# Side-chain swaps in a minibinder against a Flavobacteriales DUF2490 protein

This site on a DUF2490 domain-containing protein from Flavobacteriales confronts a binder with contrasting chemistries. A target helix begins with a cluster of lysines, continues as a long, mostly hydrophobic surface dotted with hydroxyl groups, and lies beside loops rich in aromatic residues. The binder, a helical protein of 91 residues, has to accommodate both the charges and the nonpolar surface.

Target sequence: MFETKNKIIKKFSTFYLILLFTSISLYAQEIEHNAWNATFFDLSLSSSETIRPDYIRLELHNRTKSFYNINDQILIRPAYNLKINEYSNISIGYTYISTNQNQGRINENNFWQQYNFSIPVKKIKYFGWIRLEQRWIKKPITSDNKFYSLKYNREYNTRIRFRAGFEFPLVDNVTKDLNFIVFNEVFMILESIYPYNFNQNWTFFGFKKRLNSKAVLLSGFQRNSIFRGGDYLHKNIWSSILFYKI

Starting binder: SMEDKVQQLTLEGMAEIFRIRADKSLSEHQQDLAIAKVVLRGNQAMKKATADASEDGMDDLDLADKRLLLSYFTQQIPNARAMVKKLEAQQ

The two are predicted to dock like this:
């Protein structure tokens, strides 16, 4: 058991370094400064004594740019989650995403399947996931010089995401209600229009604070690097997530 | 081990990227192109190191990890190669 955990830690650390190499190799011509605020509601569907507890999570996201001045995105993400062993979960879910654009809103319907892992070794929790997404994206277009006609360009793609991160306590065992968290995530589109399948990279660092028995706050800084067919957009994000157990 | 070689290659690649960004004798475009080449060669080297790793003594987890890393580097190489070509065309 202990040697198996050490092997897993070494493999995880190697993969994290690969993701970090990917993130520092990116450059951008445009930088935004954004704020993300979300609430996650968890509803347990099984008793805490079951070997494979399950729960529903509902995520509500409000994402703004120019810090808080301009709406950027609203996301609604319901998911079913099932613990499959001591260190891992499987999740299936749906996401609705509406993104503000000058010509109208881009809407996305996104179905996804995810393998989650969380492995505590001593004081450090090694966590991450692999997510596969099926995305239907509807973009407004203008079709007439004289008269605006709301038409849509519709796109489908399959995207895979890899996240790896570390969580560890900042205070002693008596006050283990404050943890530091870092993660890195890479997004790749499997049937891209170009031979390039790279889509996004996310780098995050922040703090997780238990507020009470039902509520946890995660807050920190995130950089998203988004490929736009010829260059990258960087988003510098002040991010806050409230986790609430119903 | 496969992990040691890949870790060394990632650290070497990152160090070279930082060195290139600090080189003020290069224009921004020259830096971008040099970095794109480091990224391409780094993924190629990591793919080779992963592919060359002996499967003797590997359990199912080791084999799954090897296959995941091979898939990741294989998918990154076309992206990196295209970036090099794009930046070369802009010279």
């Amino acid at each position: 058991m202990f040697e198996t955990k050490n092997k897993i830690i070494k493999k995880f650390s190697t993969f994290y370094l690969i993701l970090l190499f990917t993130s520092i190799s990116l450059y951008a011509q445009e930088i935004e400064h954004n704020a993300w605020n979300a609430t996650f509601f968890d509803l347990s569907l099984s008793s805490s004594e079951t070997i494979r507890p399950d729960y529903i999570r509902l995520e509500l996201h409000n994402r703004t740019k120019s810090f808080y001045n301009i709406n950027d995105q609203i996301l609604i993400r319901p998911a079913y989650n099932l613990k499959i062993n001591e260190y891992s979960n499987i999740s299936i879910g749906y996401t609705y995403i509406s993104t503000n654009q000058n010509q109208g809103r881009i809407n996305e319907n996104n179905f996804w399947q995810q393998y989650n892992f969380s492995i505590p070794v001593k004081k450090i929790k090694y966590f991450g996931w692999i997510r596969l997404e099926q995305r239907w994206i509807k973009k407004p277009i203008t079709s007439d010089n004289k008269f605006y006609s709301l038409k849509y360009n519709r796109e489908y793609n399959t995207r895979i995401r890899f996240r790896a991160g570390f969580e560890f306590p900042l205070v002693d065992n008596v006050t283990k209600d404050l943890n530091f968290i870092v993660f890195n995530e890479v997004f790749m589109i499997l049937e891209s229009i170009y031979p390039y399948n790279f889509n996004q990279n996310w780098t995050f660092f922040g703090f997780k604070k238990r507020l009470n028995s039902k509520a946890v706050l995660l807050s920190g800084f995130q950089r998203n690097s988004i490929f736009r067919g010829g260059d990258y957009l960087h988003k510098n994000i002040w991010s806050s997530i409230l986790f609430y157990k119903i | 081990s496969m992990e040691d070689k890949v870790q060394q290659l990632t650290l070497e690649g990152m160090a070279e990227i930082f060195r290139i960004r600090a080189d003020k004798s290069l224009s921004e475009h020259q830096q971008d192109l040099a970095i794109a080449k480091v990224v391409l060669r780094g993924n190629q080297a990591m793919k080779k190191a992963t592919a060359d790793a002996s499967e003797d003594g590997m359990d199912d987890l080791d084999l799954a990890d090897k296959r995941l890393l091979l898939s990741y580097f294989t998918q990154q190489i076309p992206n990196a190669r295209a970036m090099v070509k794009k930046l070369e065309a802009q010279q």

All structures and outcomes here reflect how a structure prediction model sees the interface, and none comes from an experiment. Each variant is made from, and compared with, the best design so far, called the incumbent.

## M83A

With M83A, in binder helix 3, the variant scores below the starting design. Binder Met83 rests against target Tyr27, and alanine still reaches that ring. Elsewhere, binder Asp32 loses its contact with target Tyr27, as does binder Leu69 with target Ile18. The longer methionine may help seat the binder in a way that a methyl group cannot, and it is kept.

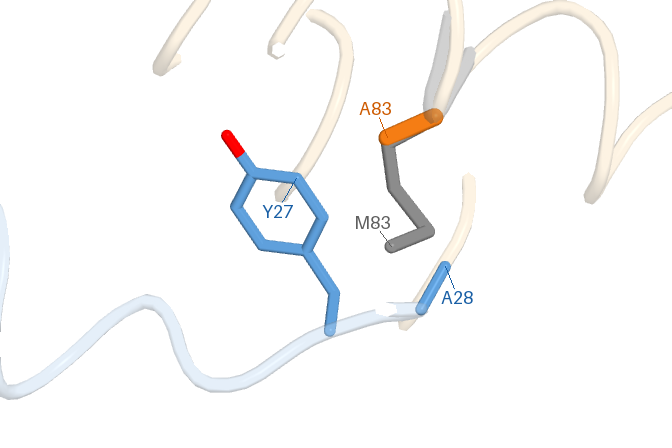
M83A beside target Tyr27 and Ala28, with the old binder overlaid on the new pose, the old side chain gray, the new one orange and target residues blue. Throughout, dashed lines are the polar contacts of just the one model drawn; the text counts only contacts that most of the models share.

## F73Y

The helix 3 swap F73Y is predicted to be severely damaging. Binder Phe73 lies against target Ile18, whereas the tyrosine variant cannot be placed reliably on the target. Burying a hydroxyl without a hydrogen-bond partner is costly and could be the cause, but there is no dependable structure to confirm it. Phenylalanine stays.

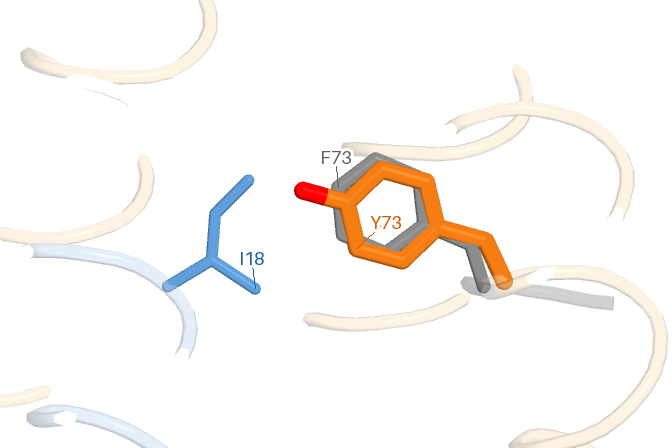
F73Y near target Ile18, with the variant superimposed on the earlier design's pose.

## M14R

M14R, in helix 1, is predicted to weaken binding greatly. Binder Met14 sits in a hydrophobic patch formed by target Leu20, Phe21 and Ile24. With arginine, the prediction finds no convincing arrangement of the complex. A charged group probably suits this patch poorly, since it would give up water and find no opposite charge. The swap is dropped.

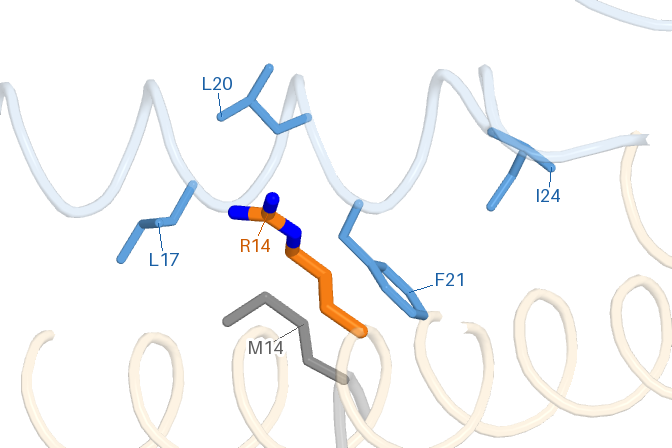
M14R among target Leu17, Leu20, Phe21 and Ile24.

## R21W

The variant carrying R21W, also in helix 1, scores far below the incumbent. Binder Arg21 has no persistent contact with the target, and the placement of the tryptophan variant is uncertain, so the contacts do not explain the loss. The starting design remains the incumbent.

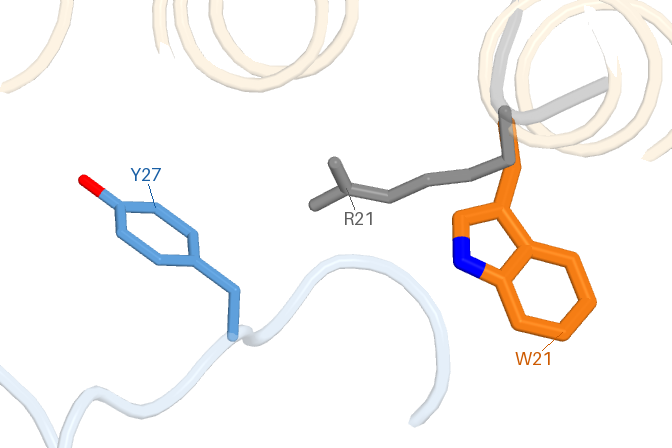
R21W near target Tyr27, with the variant superimposed on the earlier design's pose.

## V39A

After V39A, in helix 2, the modelled interaction gets much stronger. Binder Val39 presses on target Ser25, while alanine only grazes target Phe21 and Ser25. Binder Ile35, a helical turn away, now meets that serine, and binder Ser1 loses its hydrogen bond to target Lys10.

Valine branches right next to the backbone, which makes it less favorable in a helix than alanine and awkward in close quarters. Removing that branch may let helix 2 settle against the target. This variant becomes the incumbent.

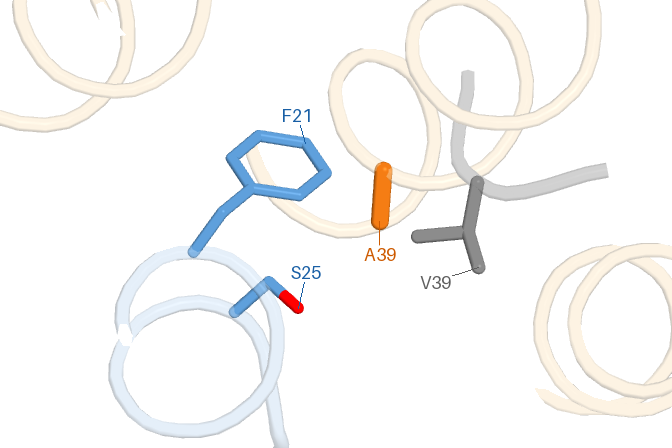
V39A facing target Phe21 and Ser25.

## I35V and Q76M

Together, I35V in helix 2 and Q76M in helix 3 are predicted to be advantageous. Binder Val35 keeps the contact that isoleucine makes with target Ser25. Binder Gln76 only brushes target Thr22 and Phe198, whereas methionine packs against the Phe198 ring, and binder Tyr72 gains packing with target Met188.

Replacing a polar amide with a flexible nonpolar chain beside an aromatic ring is a plausible source of the gain, although neither swap is tested alone. Both are carried forward in the new incumbent.

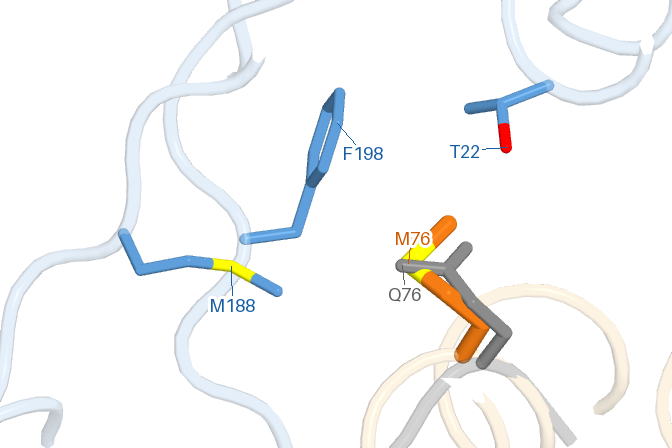
Q76M with target Thr22, Met188 and Phe198.

## M83F

M83F is predicted to weaken binding. In the incumbent, binder Met83 touches target Tyr27 and Tyr232. Phenylalanine keeps these partners and adds target Phe227, Gly230 and Asp231, while binder Ser1 regains its hydrogen bond to target Lys10. Broader contact evidently need not mean a better fit. Since alanine also falls short here, methionine may offer a useful combination of reach and flexibility, and it stays.

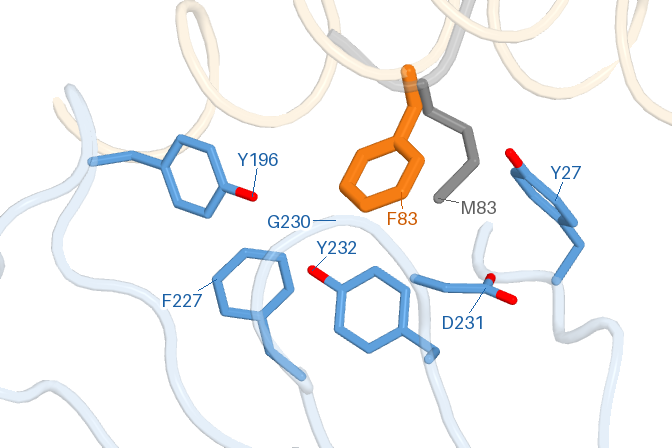
M83F amid target Tyr27, Tyr196, Phe227, Gly230, Asp231 and Tyr232.

## E3D and T10S

The helix 1 pair E3D and T10S scores about level with the incumbent. Binder Asp3 retains glutamate's salt bridge to target Lys11 and its packing with Lys10, but no longer packs against Lys11. Binder Thr10 touches target Leu17, Ile18 and Phe21, of which serine keeps only Leu17. Binder Gln7 gains a hydrogen bond to the backbone of target Lys10, which may offset the reduced packing. Neither swap is adopted.

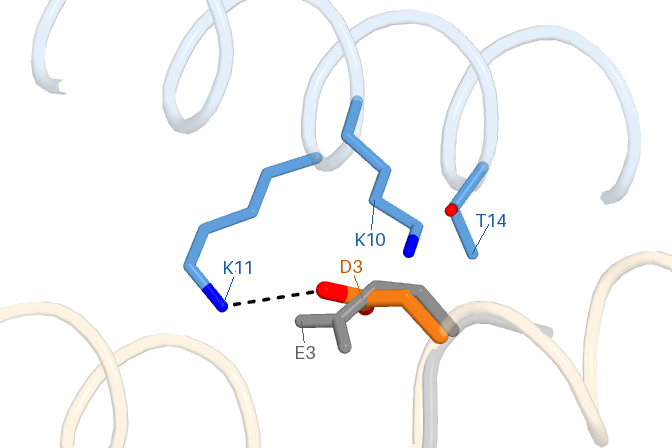
E3D, from the paired variant, with target Lys10, Lys11 and Thr14.

## E3D

On its own, E3D is predicted to be tolerated, with no clear gain or loss. The shorter acid again gives up packing against target Lys11 while preserving the salt bridge and the contact with target Lys10. The extra methylene of binder Glu3 therefore seems to matter little. The incumbent is unchanged.

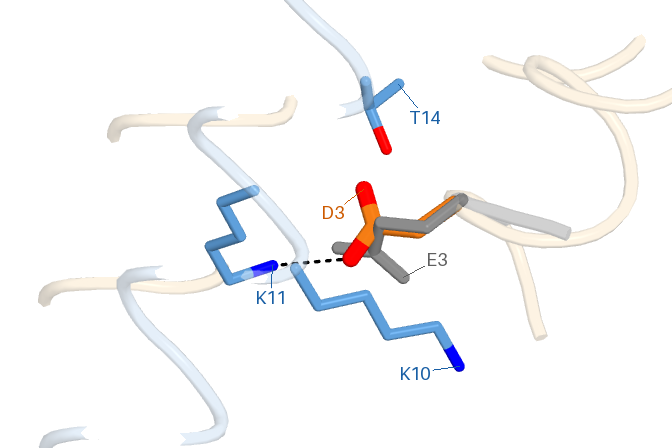
E3D alone, beside target Lys10, Lys11 and Thr14.

## A82M

A82M, in helix 3, leaves the modelled interaction about as strong as before. Binder Ala82 scarcely reaches target Tyr196, whereas methionine lies against target Tyr196, Phe227 and Gly230. The added packing brings no evident benefit, possibly because ordering a flexible chain has its own cost. Alanine is retained.

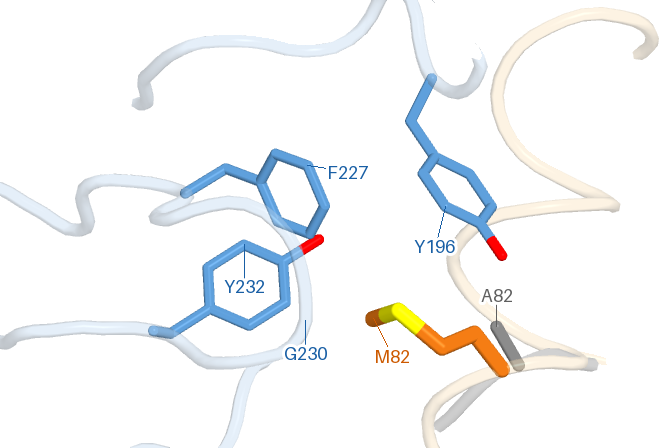
A82M near target Tyr196, Phe227, Gly230 and Tyr232.

## A39F

With A39F, the variant scores on a par with the incumbent. Where binder Ala39 makes only glancing contact, phenylalanine packs against target Phe21, Thr22 and Ser25. Binder Val38 also reaches target Phe21, and binder Met76 reaches target Met188. Because so large a ring is accepted, size alone is unlikely to explain valine's poorer showing, and its branching remains a reasonable explanation. Alanine stays.

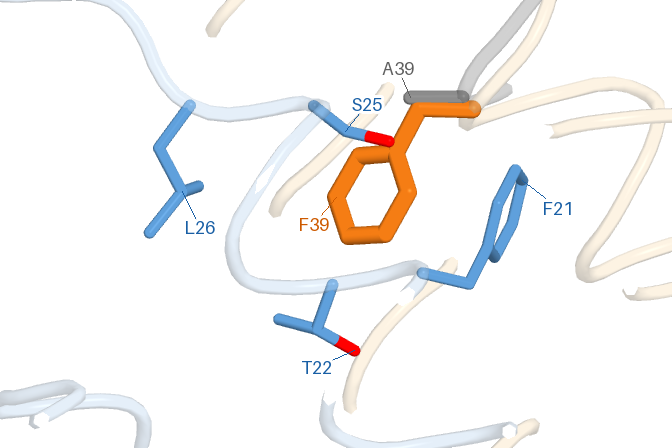
A39F against target Phe21, Thr22, Ser25 and Leu26.

## D62W and Q75M

Combining D62W and Q75M in helix 3 is predicted to be roughly neutral. Binder Asp62 forms salt bridges with target Lys7 and Lys11, while tryptophan finds no lasting partner. Binder Glu3 and Leu61 also let go of target Lys11. At binder position 75, methionine trades glutamine's hydrogen bond to the target Asn197 backbone for wider packing across target Met188, Tyr194, Asn197 and Phe198.

New contacts also join binder Glu3, Gln7 and Pro78 to target Thr14, Lys10 and Tyr194, respectively. Gains and losses may cancel, but the pair does not reveal the effect of either swap alone. Neither is kept.

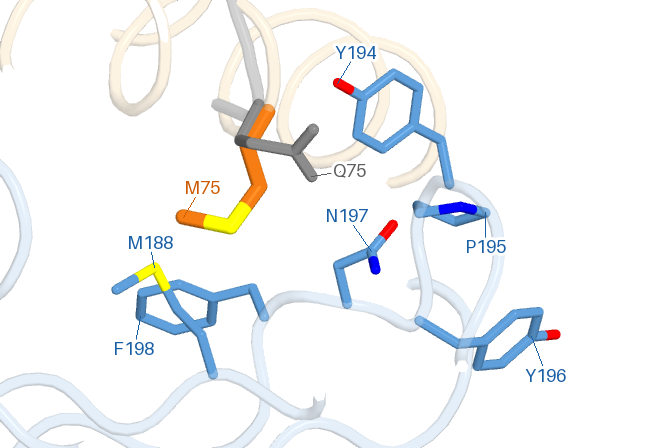
Q75M with target Met188 and the stretch from Tyr194 to Phe198.

## A39S

The modelled interaction holds steady with A39S. Unlike alanine, binder Ser39 hydrogen-bonds to target Ser25. Other contacts shift: binder Asn79 gains a hydrogen bond to the backbone of target Phe198, while binder Gln75 and Lys86 lose theirs to the target backbone, and binder Phe18 leaves target Ile24. Serine is not adopted, but like alanine and phenylalanine it lacks a branch at the beta carbon, consistent with the proposed explanation for valine.

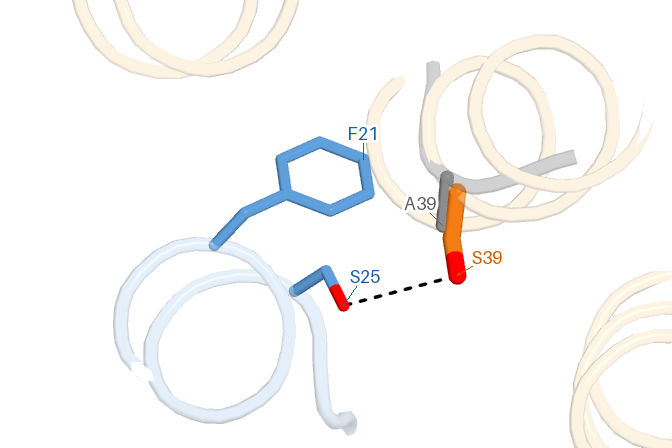
A39S next to target Phe21 and Ser25.

## P78I and A82D

P78I and A82D, both in helix 3, are predicted to leave binding essentially unchanged. Binder Ile78 covers target Pro195 and Tyr196, as proline does. Binder Asp82 turns alanine's marginal contact with target Tyr196 into packing and a hydrogen bond. Target Met188 meanwhile exchanges binder Tyr72 for Gln75. The new hydrogen bond may only repay the cost of taking water from the carboxylate, and the incumbent stands.

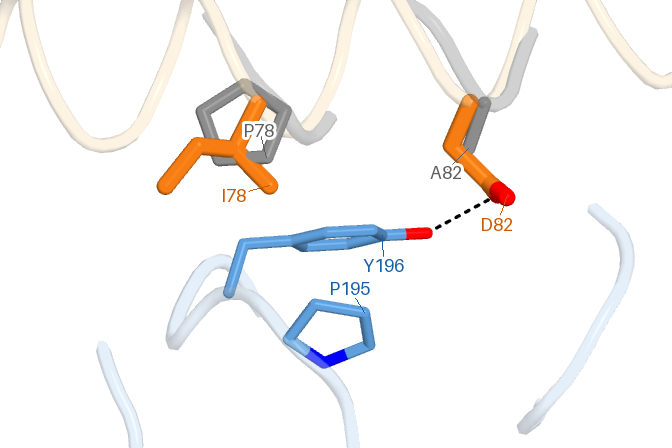
P78I and A82D alongside target Pro195 and Tyr196.

## P78A

The P78A variant scores about the same as the incumbent. Alanine meets target Pro195 and Tyr196 just as binder Pro78 does, so the proline ring appears unnecessary for this contact. With no advantage to the swap, proline remains.

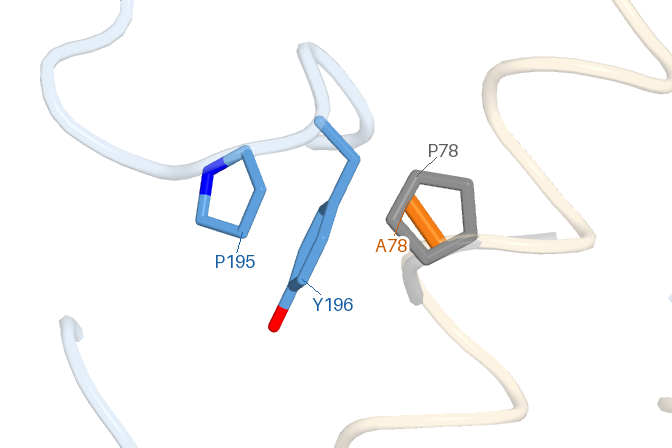
P78A beside target Pro195 and Tyr196.

## M76F and N79M

When M76F and N79M are combined in helix 3, the modelled interaction gets much weaker. Binder Phe76 keeps methionine's contact with target Phe198 and adds target Thr22 and Leu26. Binder Met79 packs against target Phe198, Phe227 and Tyr232, but lacks asparagine's hydrogen bond to Tyr232 and its contact with Tyr196.

At the charged end of the site, binder Glu3 and Asp59 lose salt bridges to target Lys11 and Lys7, respectively, although some new packing appears. The added bulk may shift the binder at the expense of polar contacts. Neither swap can be blamed individually, and both are dropped.

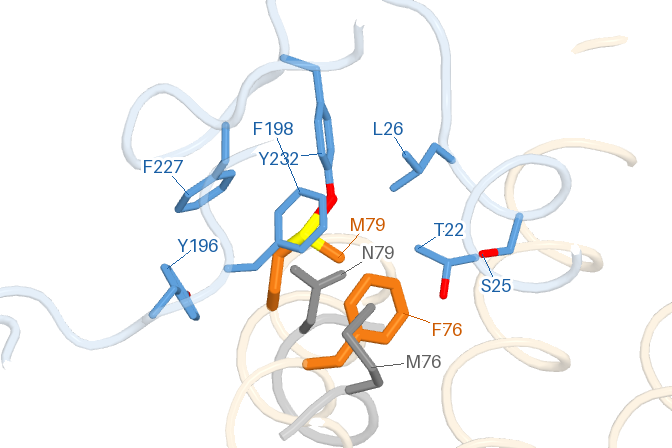
M76F and N79M among target Thr22, Ser25, Leu26, Tyr196, Phe198, Phe227 and Tyr232.

## Y72F and M76Q

Y72F with M76Q is predicted to weaken binding sharply. Binder Phe72 preserves tyrosine's packing with target Ile18, Leu19, Val186 and Met188, but cannot make its hydrogen bond to target Thr22. Returning binder position 76 to glutamine replaces packing against target Phe198 with faint contact to that ring and Thr22. Either loss, or both, could account for the result, and neither swap is kept.

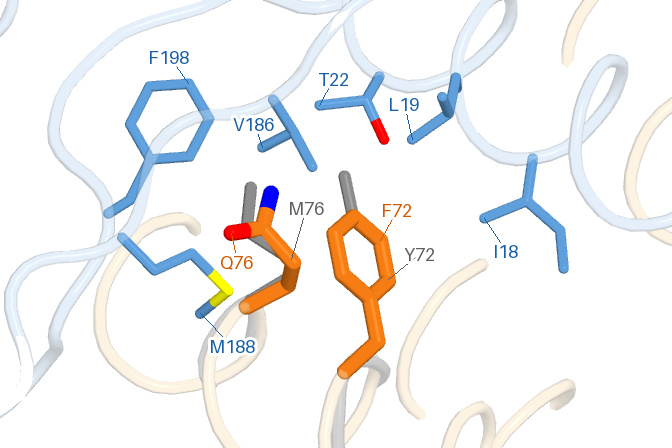
Y72F and M76Q with target Ile18, Leu19, Thr22, Val186, Met188 and Phe198.

## The design with I35V, V39A and Q76M

The best design overall carries I35V, V39A and Q76M. It scores far above the start, and its interface is predicted with confidence.

Final binder: SMEDKVQQLTLEGMAEIFRIRADKSLSEHQQDLAVAKVALRGNQAMKKATADASEDGMDDLDLADKRLLLSYFTQMIPNARAMVKKLEAQQ

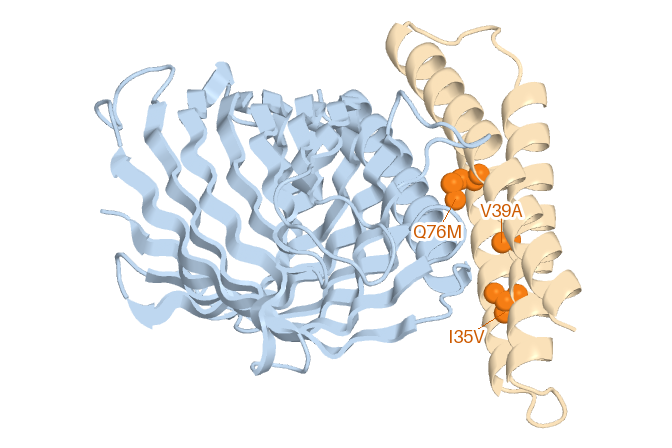
The whole final complex, with the target pale blue, the binder pale orange and the I35V, V39A and Q76M side chains as orange spheres.

## What this target wants from a binder

The predictions favor nonpolar side chains along the hydrophobic part of the target helix: binder Met14 against target Leu20, Phe21 and Ile24, and binder Phe73 against target Ile18. Near the aromatic loops they favor methionine at binder position 83 over both alanine and phenylalanine. Binder Met76 on target Phe198, with binder Tyr72 and Asn79 hydrogen-bonded to target Thr22 and Tyr232, also belongs to the preferred arrangement, although that evidence comes only from paired swaps. Opposite target Ser25, binder position 39 accepts alanine, serine or phenylalanine.

Acidic binder residues meet the target lysines, with some latitude in their length and placement, and binder positions 78 and 82 are permissive. The predictions argue against arginine at binder position 14, tryptophan at 21, valine at 39 and tyrosine at 73, and against combining M76F with N79M or Y72F with M76Q. Enlarging a side chain to touch more of the target brings no predicted gain at binder positions 39, 82 or 83.